# Minibinder variants against a Pseudomonadota peptidase C58 YopT-type domain-containing protein

Target sequence: MVDGYAVSPIRIGSFDAYPIPNGKFMVLQPTFRDCSFACELMMRLDHHKISVDGNSGPIDKGRRRDMPEIASSLSANTGMEPVLLEYENVSYKKSLMGGLHETRRDALRDLGKKINEMGSCIFSKGGHVLMLDGVREHRGKFYLSIREPFHGEAIEFKDTKDFFRTDNGVKDKVSFKAIFLKKP

Starting binder: DEEEIRRILRRYLDRFLFFPELRDQINDELFERLFRRALEYRREFPDDDPELSVNNALIDHFF

Co-folded model of the target and the binder:
Amino acid sequence: MVDGYAVSPIRIGSFDAYPIPNGKFMVLQPTFRDCSFACELMMRLDHHKISVDGNSGPIDKGRRRDMPEIASSLSANTGMEPVLLEYENVSYKKSLMGGLHETRRDALRDLGKKINEMGSCIFSKGGHVLMLDGVREHRGKFYLSIREPFHGEAIEFKDTKDFFRTDNGVKDKVSFKAIFLKKP
Amino acid sequence: DEEEIRRILRRYLDRFLFFPELRDQINDELFERLFRRALEYRREFPDDDPELSVNNALIDHFF
């Protein structure tokens, strides 16, 4: 308990929000089904869109939500315009037909650019959502920083094909989605 | 180093025991499996920080 979190959490509805570096919070999902609600709260905290009394809008829970529903909820609870991006058929390999498939490197660079412009995004991977806080490139390799509401951890890891579960050898392509809040 | 990998992995798994839905999954068999996976990452990417090797192993298993 002394390792990654120096202070007691702030209680917001049914959620505990732990202060972490750079003015952000790690929000732990209280149940198995609450990943999107934890991410929504982290997004609201990132943009300082908590009500005057900390109860601005209901914090629903107990069910999974698709990305359009999460975006709508963010819009309603923040007054900000959501931007939903879909990266489909992303590949690590160059397309032999040139331009038919978006490369994984290009998609990660675009995500990094969007994070620099609009802040962290809610990132969807296989029906689970988490916060993607950064994408850094160093000597041709990519490193992803996340806030994972299931574990309650803010960590960095190296982008490999195993991260997107493409290591079966039969799939060179992955798809993922991200929700940003557009700054005014 | 193997000792550093074990220490980092123990630190993360001790934190995961705080979460009831993970508690029954955390045992010596899982520890050794994650340790071996982290060593594979360490050997493949020896210039990376050992913590990255552990983080990648954890991501592989829990996602």

All structures and outcomes described here are computed predictions of the interface, with no experiments behind them.

## Trial 1: Leu22Phe and Phe45Gly

In the starting binder, which serves as the first reference, Leu22 in helix 2 rests against target Phe150, and loop residue Phe45 lies on target Lys158 and Thr160. With both swapped, the modelled interface deteriorates, and no reliable pose emerges. Crowding at position 22 or the loss of the ring at 45 could be responsible.

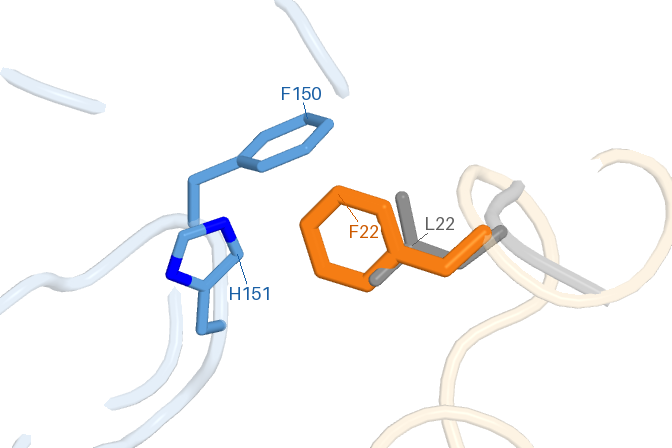
Leu22Phe, overlaid on the reference pose near target Phe150 and His151, with the old side chain gray, the new one orange and target residues blue. In every panel, a dashed line is a polar contact in that particular model; the discussion ignores those that don't recur across predictions.

## Trial 2: Tyr12Arg and Phe63Met

Binder Tyr12 in helix 1 touches target Ile155, while the terminal Phe63 meets target His128 and Glu148. The modelled interface improves, and this variant becomes the reference. Arg12 forms a salt bridge with target Glu153. Met63 keeps the old partners, adds target Leu130 and Lys125, and hydrogen-bonds to the latter through its backbone. Charge pairing and a more adaptable terminal side chain may both help, but their effects cannot be separated.

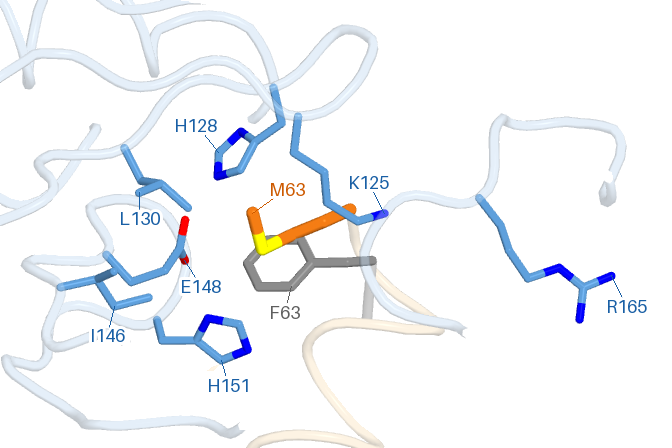
Phe63Met among target Lys125, His128, Leu130 and Glu148.

## Trial 3: Phe19Gly and Asn56Leu

The binder's loop residue Phe19 contacts target Gln29 and Phe150. Asn56, in helix 4, lies against target Lys158 and hydrogen-bonds to its backbone. Together these swaps make the modelled interface deteriorate sharply, leaving the binder's placement uncertain. Glycine gives up an aromatic surface and leucine cannot make the side-chain hydrogen bond, so either could be costly.

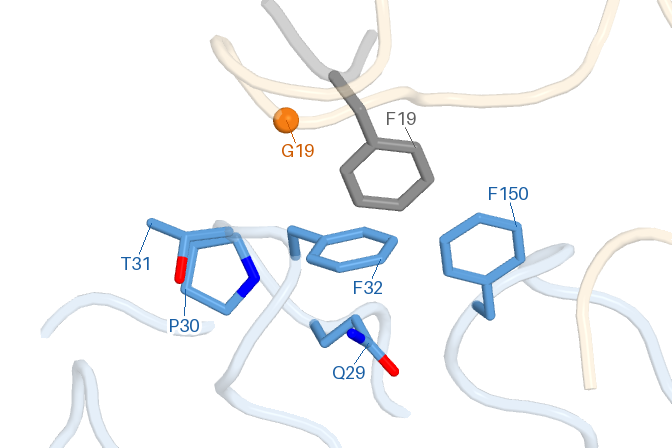
Phe19Gly on the reference pose, near target Gln29, Pro30, Thr31, Phe32 and Phe150.

## Trial 4: Arg15Asn and Asn56Phe

Arg15 in binder helix 1 forms a salt bridge with target Glu153, and binder Asn56 holds the backbone of target Lys158. A large deterioration of the modelled interface follows, without a dependable pose. The swaps remove both a positive charge and a hydrogen-bonding amide, and their shares of the damage are unknown.

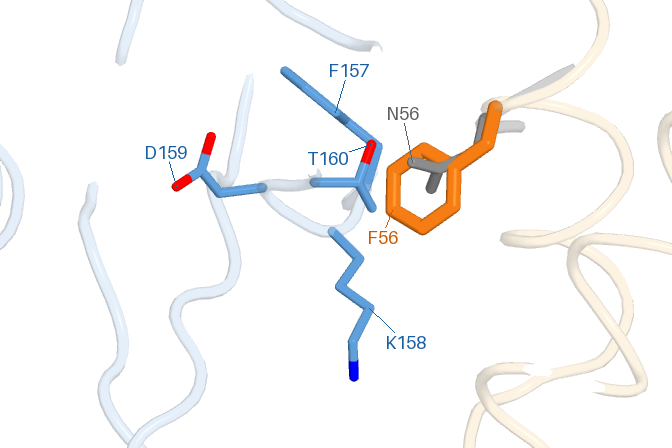
Asn56Phe on the reference pose, beside target Phe157, Lys158, Asp159 and Thr160.

## Trial 5: Ile59Val

Ile59 in binder helix 4 sits in a hydrophobic patch formed by target Ile155, Phe157 and Phe163. With valine there, the modelled interface improves, and the swap joins the reference. Val59 touches the same residues, while binder Arg12 gains contact with target Ile155. A branched side chain shorter by one carbon may let the helix settle more comfortably, although the contacts alone do not explain the gain.

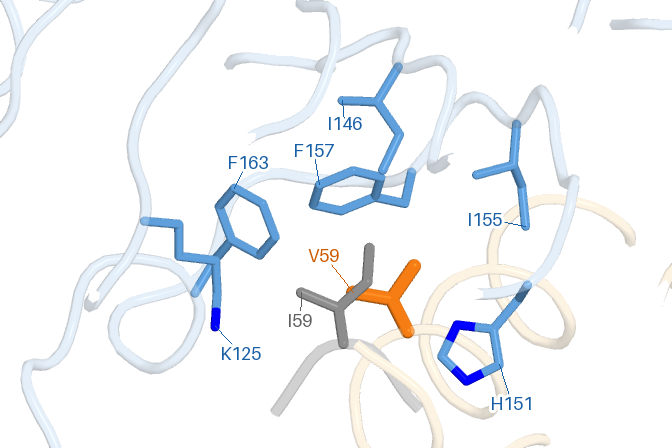
Ile59Val facing target Ile155, Phe157 and Phe163.

## Trial 6: Leu52Lys

Binder Leu52, also in helix 4, lies across the target's strand residues Tyr143, Glu156 and Phe157. The modelled interface deteriorates severely, and the variant cannot be placed with confidence. Although lysine might seem a partner for Glu156, the site is largely aromatic, and burying a charge there probably costs more than any pairing returns.

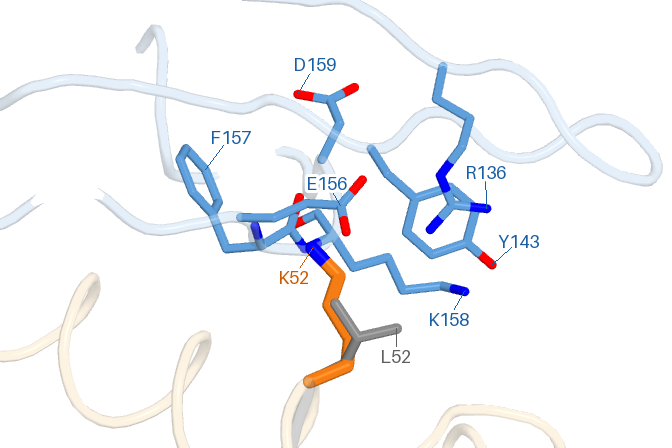
Leu52Lys on the reference pose, near target Tyr143, Glu156, Phe157 and Lys158.

## Trial 7: Asn56Ser

In the reference, binder Asn56 nestles against target Phe157 and Lys158 while bonding to the Lys158 backbone. Serine alone makes the modelled interface deteriorate greatly, and no trustworthy pose results. It is polar but shorter than asparagine, so it probably cannot reach the strand in the same way.

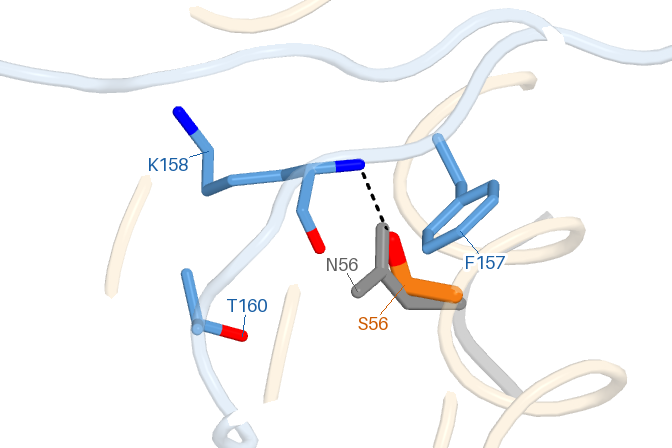
Asn56Ser beside target Phe157, Lys158 and Thr160.

## Trial 8: Phe45Val

The ring of binder Phe45 extends from its loop onto target Lys158. On swapping it for valine, the modelled interface deteriorates steeply. Val45 still touches Lys158, but binder Asp48 loses its salt bridge to that lysine, and binder Arg12 leaves target Ile155. New contacts from binder Asp60 and Met63 to target Asp162 and Ile146, respectively, do not compensate. The broad ring may hold Lys158 where Asp48 can reach it.

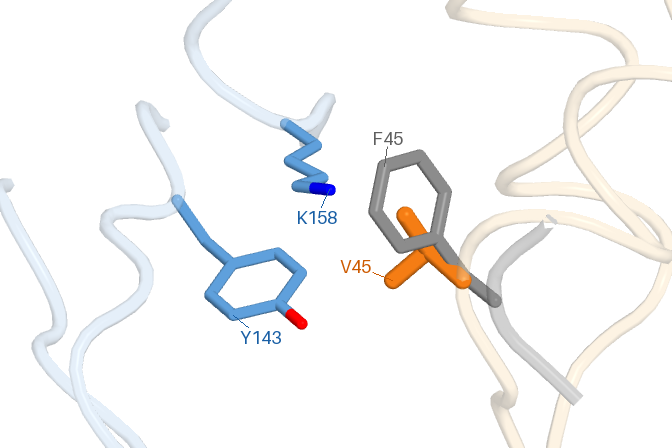
Phe45Val next to target Tyr143 and Lys158.

## Trial 9: Phe19His

Binder Phe19 now lies among the target's loop residues Pro30, Thr31, Phe32 and Phe150. Histidine leaves the modelled interface about level, so the reference keeps phenylalanine. His19 instead touches target Leu28 and hydrogen-bonds to the backbone of target His151. Binder Glu21 picks up target Thr31, while binder Arg12 loses target Ile155. The polar ring appears to trade hydrophobic packing for a hydrogen bond of similar worth.

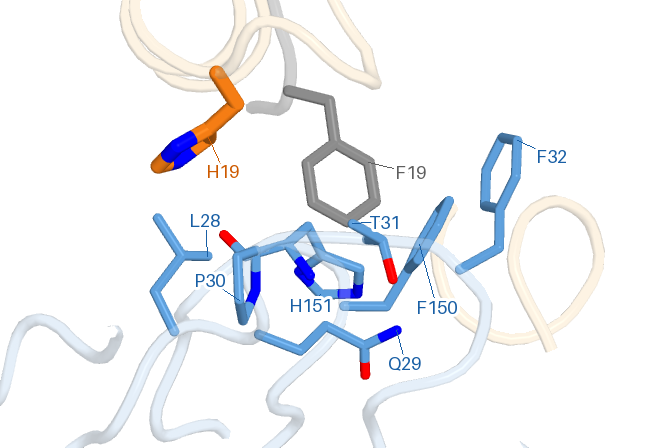
Phe19His among target Leu28, Pro30, Thr31, Phe32, Phe150 and His151.

## Trial 10: Asn56Asp

This swap puts a carboxylate in place of the binder amide that meets target Phe157 and the Lys158 backbone. The modelled interface deteriorates heavily, with no credible pose. Aspartate has nearly the shape of asparagine, but its side chain is charged and cannot donate a hydrogen bond. The site therefore seems to need a donor, a neutral group or both.

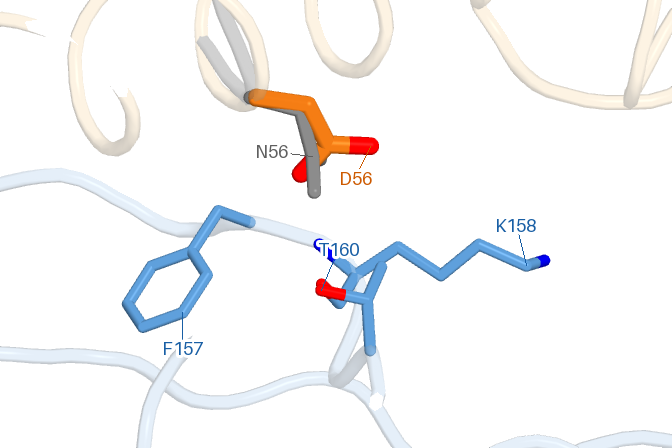
Asn56Asp on the reference pose, with target Phe157, Lys158 and Thr160.

## Trial 11: Leu52His

Histidine replaces the binder leucine that covers target Tyr143, Glu156 and Phe157. The result is a major deterioration of the modelled interface. His52 keeps Tyr143 and Glu156, even hydrogen-bonding to the latter, but loses Phe157. Elsewhere, binder Phe19 gains target His151, binder Met63 gains target Ile146, and binder Arg12 loses target Ile155. As with lysine, a polar group seems a poor substitute for nonpolar packing here.

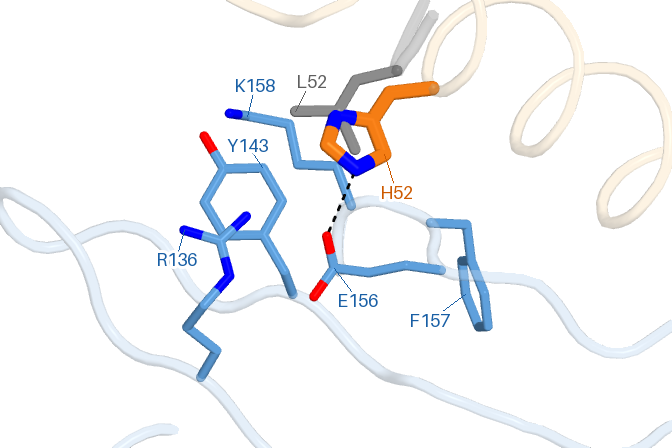
Leu52His near target Tyr143, Glu156 and Phe157.

## Trial 12: Asn56Leu

Binder Asn56, the partner of target Phe157 and Lys158, becomes leucine, this time with binder Phe19 intact. The modelled interface deteriorates drastically, and the pose is unresolved. Leucine is similar in size but nonpolar, which again points to the hydrogen bond with the target backbone. This swap could account for trial 3 by itself, leaving the effect of Phe19Gly unknown.

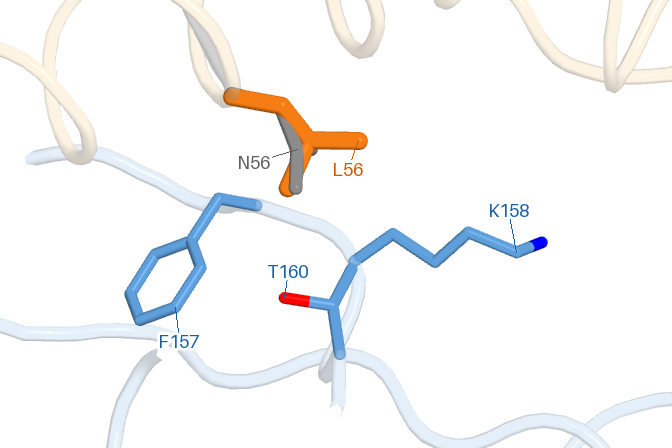
Asn56Leu on the reference pose, against target Phe157, Lys158 and Thr160.

## Trial 13: Arg15Glu

From helix 1, binder Arg15 touches target Gly4 and pairs with target Glu153. When its charge is reversed, the modelled interface deteriorates. Glu15 only grazes those residues, though binder Met63 gains target Ile146. The likely cause is the lost salt bridge, perhaps compounded by repulsion between the glutamates.

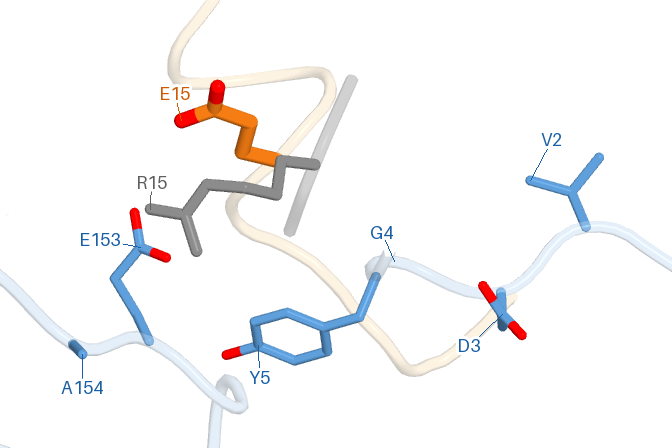
Arg15Glu near target Gly4, Tyr5 and Glu153.

## Trial 14: Glu51Gln and Asn56Asp

Both positions lie in binder helix 4, where Glu51 has no lasting contact with the target and Asn56 engages target Phe157 and Lys158. The modelled interface deteriorates by a wide margin and yields no reliable pose. Removing a nearby negative charge thus fails to rescue Asp56, suggesting that the trouble lies in local chemistry more than in the binder's net charge.

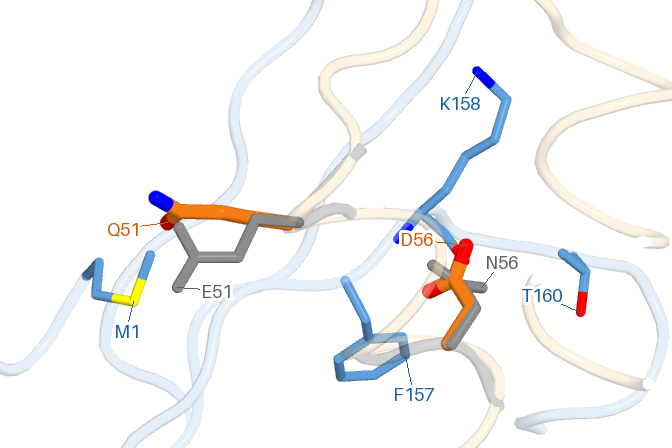
Asn56Asp and Glu51Gln on the reference pose, with target Met1, Phe157, Lys158 and Thr160.

## Trial 15: Arg12Phe and Tyr41His

Binder Arg12 pairs with target Glu153 and leans on target Ile155, while Tyr41 in binder helix 3 just brushes target Thr160. Under these swaps the modelled interface deteriorates strongly, and the binder has no well-defined placement. Losing the salt bridge is a plausible cause, but a contribution from His41 cannot be excluded.

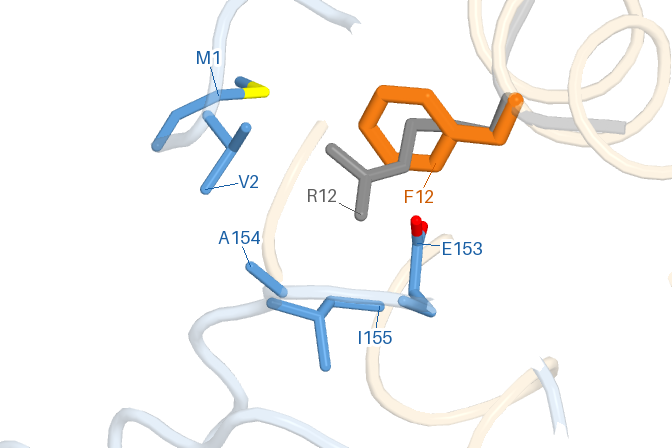
Arg12Phe on the reference pose, near target Glu153, Ala154 and Ile155.

## Trial 16: Phe18Arg

Phe18, at the end of binder helix 1, makes only glancing contact with target His151. Arginine improves the modelled interface and is carried into the reference. Arg18 hydrogen-bonds to the backbones of target Gln29, Pro149 and Phe150, probably because its long, donor-rich side chain reaches loop carbonyls that a phenyl ring cannot use.

Nearby, binder Arg11 gains a salt bridge to target Glu153, binder Arg12 shifts its packing from target Ile155 to Glu153, and binder Arg15 meets target Gly152. Binder Phe16 and Leu52 lose contact with target Glu153 and Glu156, respectively.

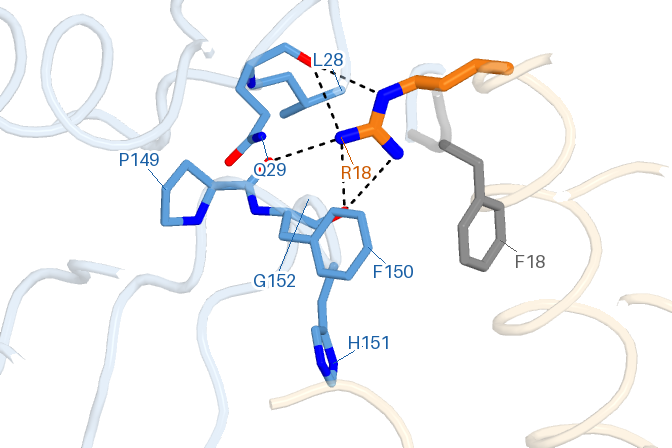
Phe18Arg, with the old binder overlaid on the new pose, near target Gln29, Pro149, Phe150 and His151.

## The design with Tyr12Arg, Phe18Arg, Ile59Val and Phe63Met

The best design overall is the variant from trial 16: DEEEIRRILRRRLDRFLRFPELRDQINDELFERLFRRALEYRREFPDDDPELSVNNALVDHFM

Its modelled interface improves greatly on that of the starting binder and is predicted with confidence.

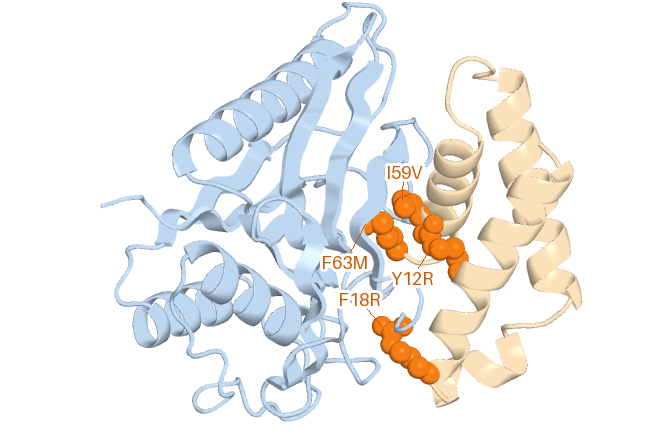
The whole final complex, with the target pale blue, the binder pale orange and the side chains that differ from the start as orange spheres.

## What this target wants from a binder

The predictions favor a binder whose helix 4 fits closely along the target strand from Ile155 to Lys158. Binder Asn55 and Asn56 hydrogen-bond to that strand's backbone, and position 56 appears to need its neutral amide, since serine, aspartate and leucine each fare far worse. On either side, nonpolar binder residues are preferred: leucine at 52 against target Tyr143 and Phe157, and valine over isoleucine at 59 against target Phe157 and Phe163. Target Lys158 is best served by the binder's Phe45 ring together with the Asp48 salt bridge.

On binder helix 1, the predictions favor arginine, at 11, 12 and 15 around target Glu153 and at 18 against the target's loop backbones. Binder position 19 accepts either phenylalanine or histidine. The binder's Met63 ends up against target Leu130 and Phe163, though its benefit is never separated from that of Arg12.

For predicted binding, the swaps to avoid in the binder are replacing Asn56, putting a charged or polar residue at 52, shrinking the ring at 45 and placing an acid at 15.